# Shaping a minibinder for a winged helix-turn-helix protein

The target, a winged helix-turn-helix domain-containing protein from an Elusimicrobiota bacterium: MWDEIGQTAGQVWTFLEARGESSSLHIRSSLKISQTLLCLSLGWLAREGKIDIIYRDRSYWVLPRR

The starting 83-residue minibinder: SLSLASFSPEEFAELMEAILRAMLKRGAKPSVYAFLREVLDELSELMEEEEDDPEARKALERHIEAFRDVALRVLEEEEEEES

Backbone model:
């Protein structure tokens, strides 16, 4: 249950570390995960204070924090 | 899908609250409303996909309620802090 979210959050974080800010669509398509799993993983990272989320160009962008 | 059904509504709402608060920290109130609409639309689509599974539908309904309640509370707290 929490293990799957935590593992996916780690994958999202590694993706962001490598590429910088990215759209949620790009993250989802690159990691090939469902929208629900992505949202839960983003919540995990947000709860840890690792990301910000903004809406730009009709999509969500995920901004890694230091 | 099955991943959402394996989480409690409280666990789901906790993670969604973290997203909402992260958006508000950046002063992105319009983004919060857009996010709420997008999540609710997605859950409604999942509800339609689970027409043949009454327990999956009930689980989705509980998740929607928990999310809605948290979203309202977070937005009410934001308005009170602006005074």
């Amino acid at each position: 249950m929490w293990d799957e979210i935590g593992q996916t959050a780690g994958q999202v974080w590694t993706f962001l570390e490598a590429r910088g800010e990215s759209s949620s669509l790009h993250i989802r398509s690159s990691l090939k995960i469902s929208q629900t799993l992505l949202c839960l993983s983003l919540g995990w990272l947000a709860r840890e204070g690792k990301i910000d989320i903004i809406y730009r160009d009709r999509s969500y962008w995920v901004l890694p924090r230091r | 899908s099955l991943s959402l059904a394996s989480f409690s509504p409280e666990e789901f709402a906790e993670l969604m609250e973290a997203i909402l608060r992260a958006m508000l920290k950046r002063g992105a109130k319009p983004s919060v409303y857009a996010f709420l609409r997008e999540v609710l639309d997605e859950l409604s689509e999942l509800m339609e996909e689970e027409e043949d599974d009454p327990e999956a539908r009930k689980a989705l309904e509980r998740h929607i309620e928990a999310f809605r309640d948290v979203a309202l509370r977070v937005l009410e707290e934001e308005e009170e802090e602006e005074s």

The site spans the target's N-terminus, the helical surface from Q35 to R47, and strands carrying D52 to Y55 and Y60. Every structure here is computed, and every verdict on binding is a prediction drawn from a modeled interface, not a measurement.

## Binder helices and the target's strands

Does I19F make the binder–target association less stable? No, the predicted association becomes far more stable. The starting design has no convincing placement on the target, whereas this variant settles with F19, in its first helix, against target C39, L42, I53 and Y60. The larger aromatic side chain probably fills this hydrophobic patch between helix and strands. This variant becomes the working design.

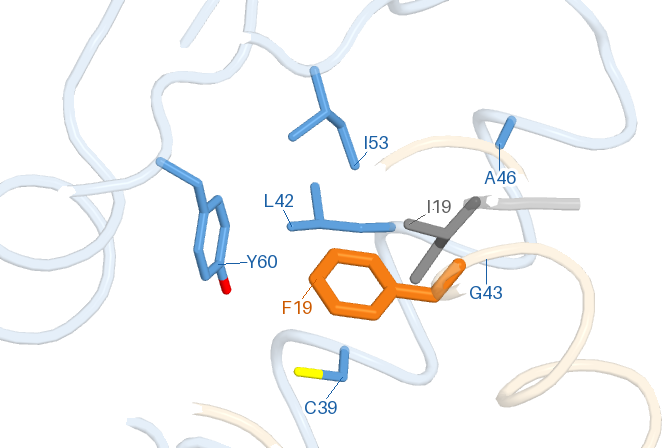
I19F near target C39, L42, I53 and Y60, with the old side chain gray, the new one orange and target residues blue. Dashes in these pictures mark polar contacts in a single prediction; the text counts only contacts that most of the models share.

Is D69E a gain, a loss or neutral for binding? It is predicted to be neutral. Neither acid makes a lasting target contact from this spot in the binder's third helix, and D69 stays.

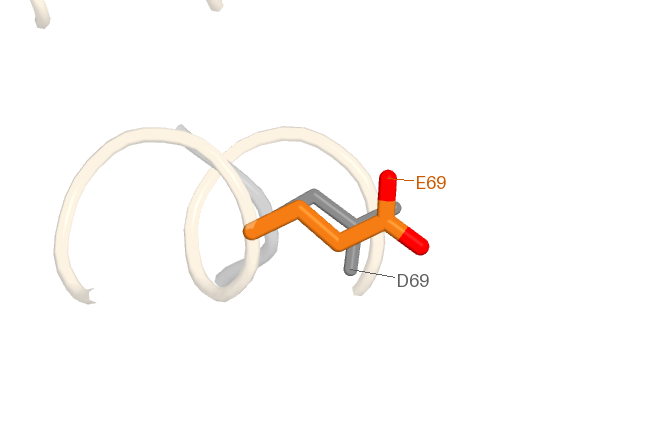
D69E, with no target residue near enough to draw.

If the A28M variant were made, would it lose grip on the target? Yes, its grip is expected to loosen. In the binder's second helix, alanine only grazes target I53, I54 and Y55. Methionine packs against all three, while binder P30 loses target Y55. The added bulk may hold the helix away from the strand, so more contact need not mean a better fit. Alanine is kept.

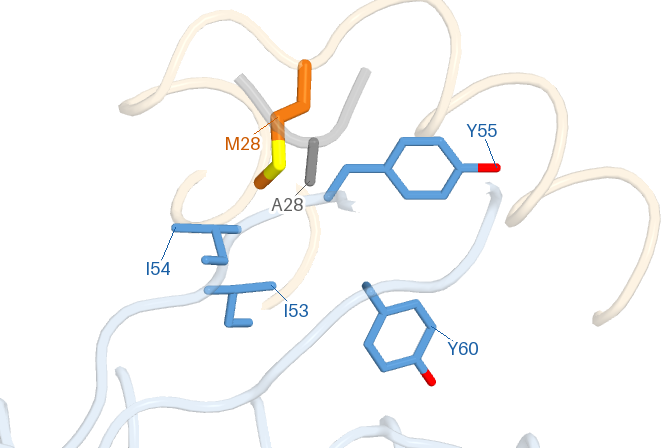
A28M beside target I53, I54, Y55 and Y60.

## The N-terminal loop and neighboring contacts

Might L2V with L15N make this a weaker binder? Yes, a far weaker one in the prediction, with no reliable pose left. Binder L2, in the opening loop, has no consistent contact to lose, but L15 in the first helix nestles among target W2, I5, L40 and W44. A polar amide there is the likelier culprit, though this pair alone cannot establish that. Neither substitution is kept.

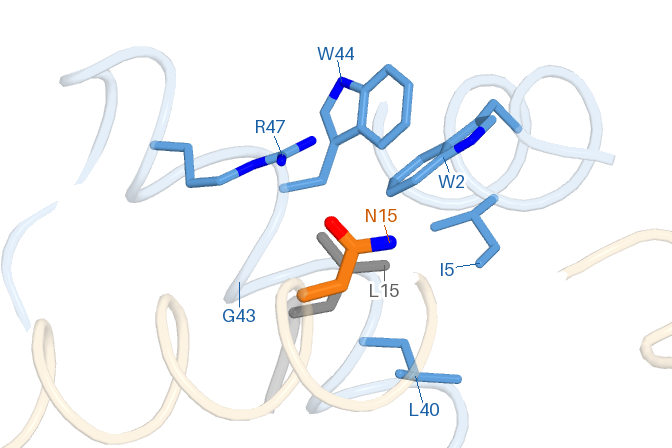
L15N overlaid on the earlier pose, among target W2, I5, L40 and W44.

Do F7P and A18V together destabilize the association? Yes, the modeled association is much less stable. In the binder's loop, proline trades phenylalanine's contacts with target M1 and I5 for W2. In the first helix, valine keeps target R47 but loses G43. The pose shifts, parting binder L15 from target I5 and binder A22 from target I53. A stiffened loop or a branched side chain facing the target's helix could be responsible, and both are dropped.

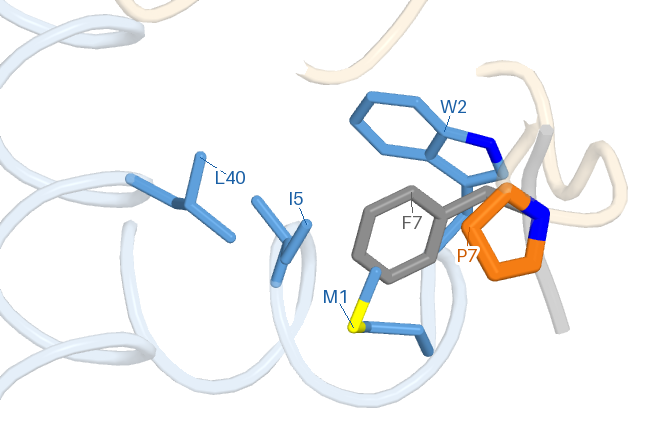
F7P near target M1, W2, I5 and L40.

How should we class F7Y with E42N: gain, loss or neutral? As a predicted loss. Tyrosine retains the packing on target M1 and I5. Binder E42, in the second helix, hydrogen-bonds to the backbone of target Q35 and T36 and to T36 itself, whereas the shorter, uncharged asparagine only brushes them. Those missing bonds are a plausible cause, although the tyrosine may contribute. The working design is unchanged.

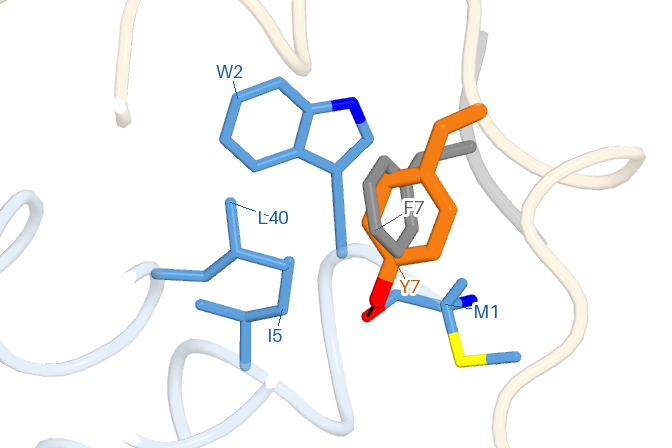
F7Y near target M1, W2, I5 and L40.

## The face of the first helix

Would a variant with E11L and L15Y hold the target less tightly? Yes, the model gives it a looser hold. Binder L11 still touches target W2 but cannot make the glutamate's hydrogen bond. Binder Y15 keeps target W2 and W44 and reaches R47, giving up I5 and L40. Either loss could matter, and a new salt bridge from binder K25 to target D52 does not compensate. The pair is discarded.

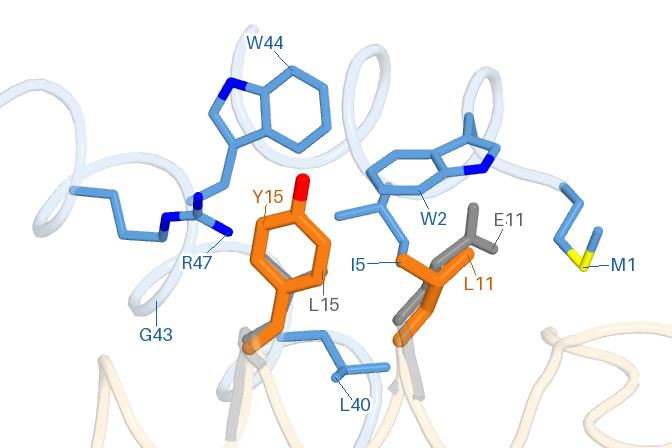
L15Y and E11L near target W2, I5, L40, W44 and R47.

Can you tell whether L15N alone weakens the binder? It does, greatly, according to the prediction. Again no dependable pose emerges, so this substitution suffices to explain the earlier collapse with L2V. Asparagine presumably can neither replace leucine's packing on target W2, I5, L40 and W44 nor satisfy its polar atoms there. Leucine stays.

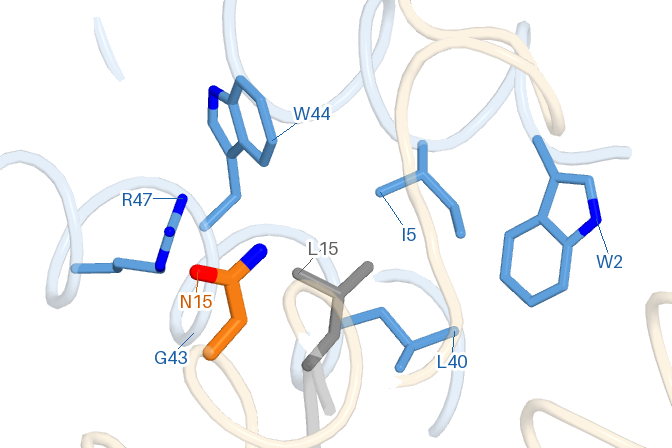
L15N amid target W2, I5, L40, G43, W44 and R47.

Does L15Y paired with A18Y make the complex less stable? No, its computed stability is about the same. This time binder Y15 holds target I5, L40 and W44 and hydrogen-bonds to R47, though it loses W2. Binder Y18 lies on target G43 and R47, as alanine does. Tyrosine at 15 can evidently be accommodated, perhaps when it preserves the hydrophobic packing, but the pair offers no advantage and is not adopted.

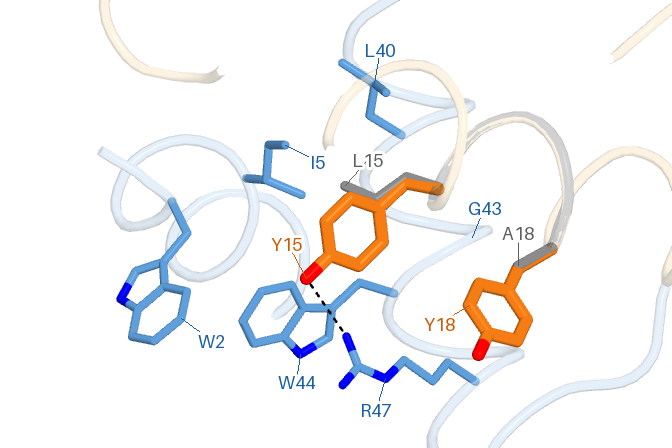
L15Y and A18Y beside target I5, L40, G43, W44 and R47.

Where does M16E fall, as gain, loss or neutral? The prediction is a loss. Binder M16 lies across target T36, C39 and L40, while glutamate scarcely reaches the last two. A charge probably suits this largely nonpolar surface poorly, and new contacts along the target's strands do not make up for it. Methionine remains.

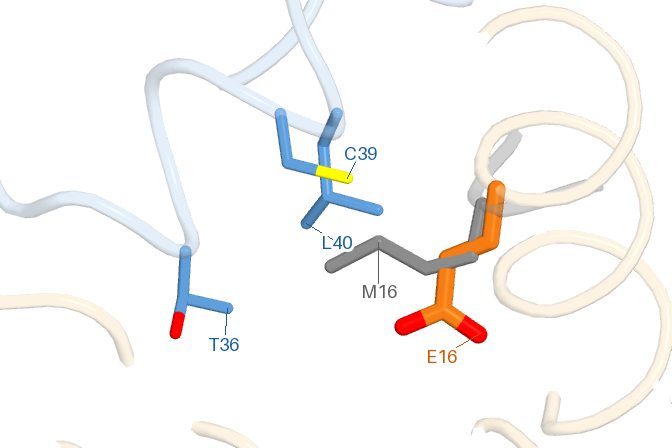
M16E facing target T36, C39 and L40.

## Where both helices meet the target

Would A22G with S31N cost the binder its grip? Much of it, the model predicts. Removing the methyl group at binder position 22 leaves little contact with target I53, and glycine also tends to destabilize helices. In the second helix, S31 sits against target Y55 and Y60, but asparagine finds no regular partner. Both small side chains may be close fits, though their effects cannot be separated, and both are retained.

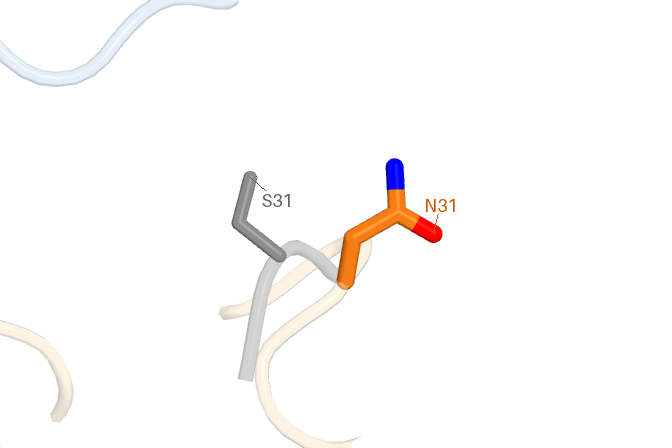
S31N, with the old binder overlaid on the new pose and no target residue close enough to draw.

What about L15G with F35K: is that a weaker binder? Yes, it is predicted to be far weaker, with no well-defined pose. Glycine removes the side chain that packs on target W2, I5, L40 and W44, and lysine puts a charge where binder F35, in the second helix, meets target Q35 and C39. Given L15N, the glycine could be enough, so we learn little about lysine. Neither carries forward.

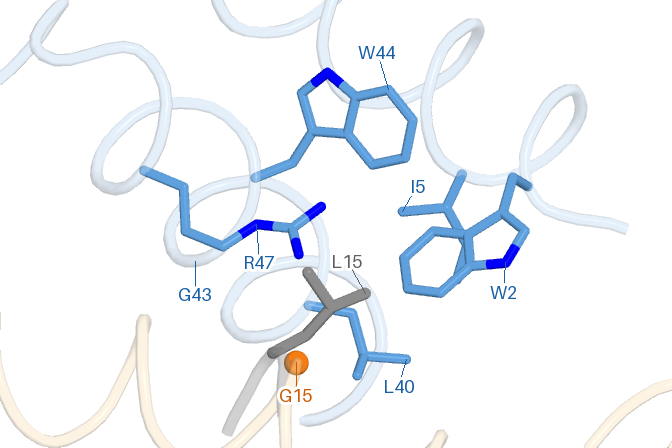
L15G superimposed on the earlier pose, near target W2, I5, L40 and W44.

Is the association less stable with P30G? No, predicted stability hardly changes. Proline's contact with target Y55 disappears, and others rearrange: binder A28 gains a backbone hydrogen bond to target Y60, while binder R26 loses its salt bridge to target D52. These changes may offset one another. The working design keeps proline.

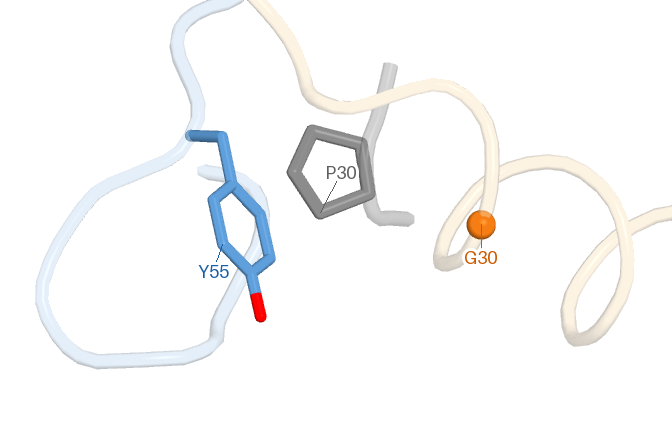
P30G next to target Y55.

## The loop and the second helix

Do F7I and F35V add up to a gain, a loss or neither? A large predicted gain. Binder I7 keeps target I5 and releases M1, while binder V35 keeps target Q35 and exchanges C39 for Y60. The loop also engages more: binder L2 packs on target T36, and binder S3 forms a backbone hydrogen bond with target E4. Smaller hydrophobic side chains may let the partners settle together, but neither substitution can be credited alone. Both enter the working design.

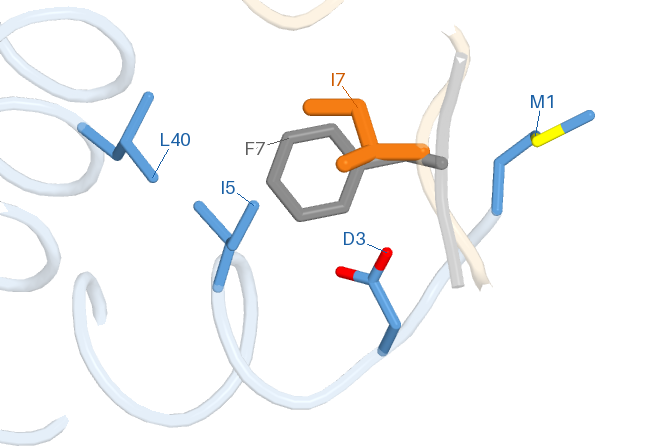
F7I near target M1, D3, I5 and L40.

If E11D and A28M were added, would the grip loosen? Yes, it is expected to. Binder E11 now only skims target M1, and aspartate packs on target W2 instead. Binder M28 extends alanine's contacts with target I54 and Y55 to I53 and Y60. Meanwhile the loop rearranges, losing its holds on target E4, I5 and L37. The result echoes A28M alone, though the aspartate may share responsibility. Both are set aside.

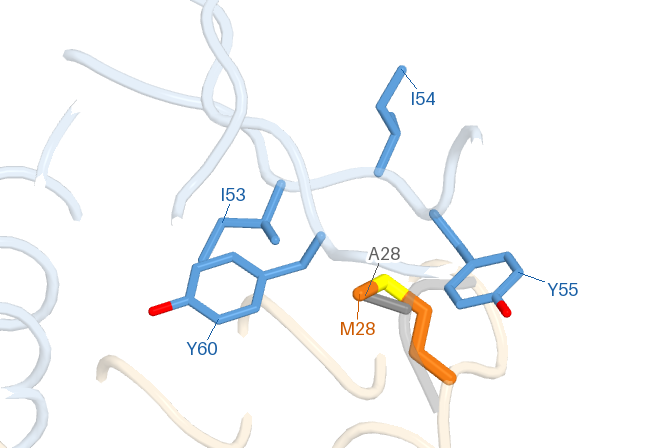
A28M against target I53, I54, Y55 and Y60.

Could M47R make this a weaker binder? Not weaker, just about equivalent in the prediction. Neither side chain maintains contact with the target from this part of the binder's second helix, and methionine stays.

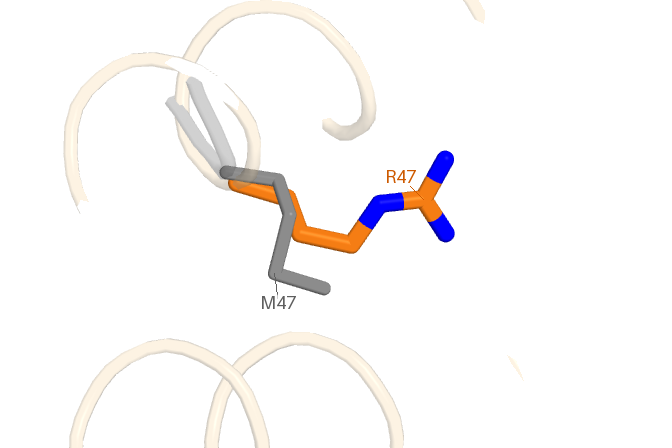
M47R, with no target residue within drawing range.

## The whole interface

The best design carries I19F, F7I and F35V, has a confidently modeled interface, and is predicted to bind far better than the start: SLSLASISPEEFAELMEAFLRAMLKRGAKPSVYAVLREVLDELSELMEEEEDDPEARKALERHIEAFRDVALRVLEEEEEEES

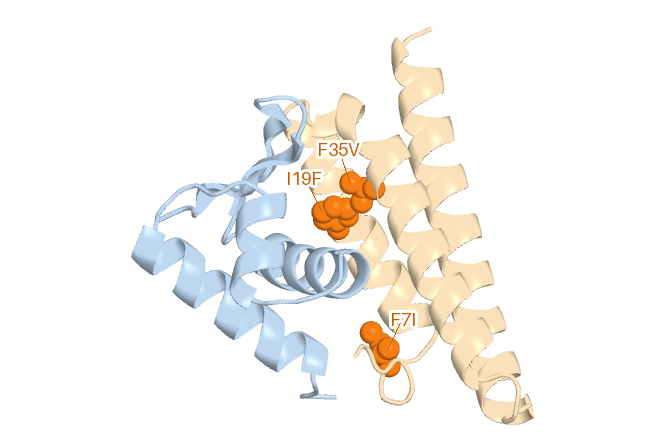
The final complex, with the target pale blue, the binder pale orange and side chains that differ from the start as orange spheres.

What does this target want? The predictions favor a hydrophobic face on the binder's first helix: aromatic F19 against target C39, L42, I53 and Y60, L15 against target I5, L40 and W44, and M16 over target C39 and L40. They favor small residues at binder positions 22, 28 and 31 along the strands, most clearly alanine at 28, and the branched hydrophobic pair I7 and V35. At the rim, binder E42 appears worth keeping for its hydrogen bonds to target Q35 and T36.

They disfavor asparagine at binder position 15, a negative charge at 16 and methionine at 28, and probably glycine at 15. The substitutions tried away from the interface, at 47 and 69, make little predicted difference.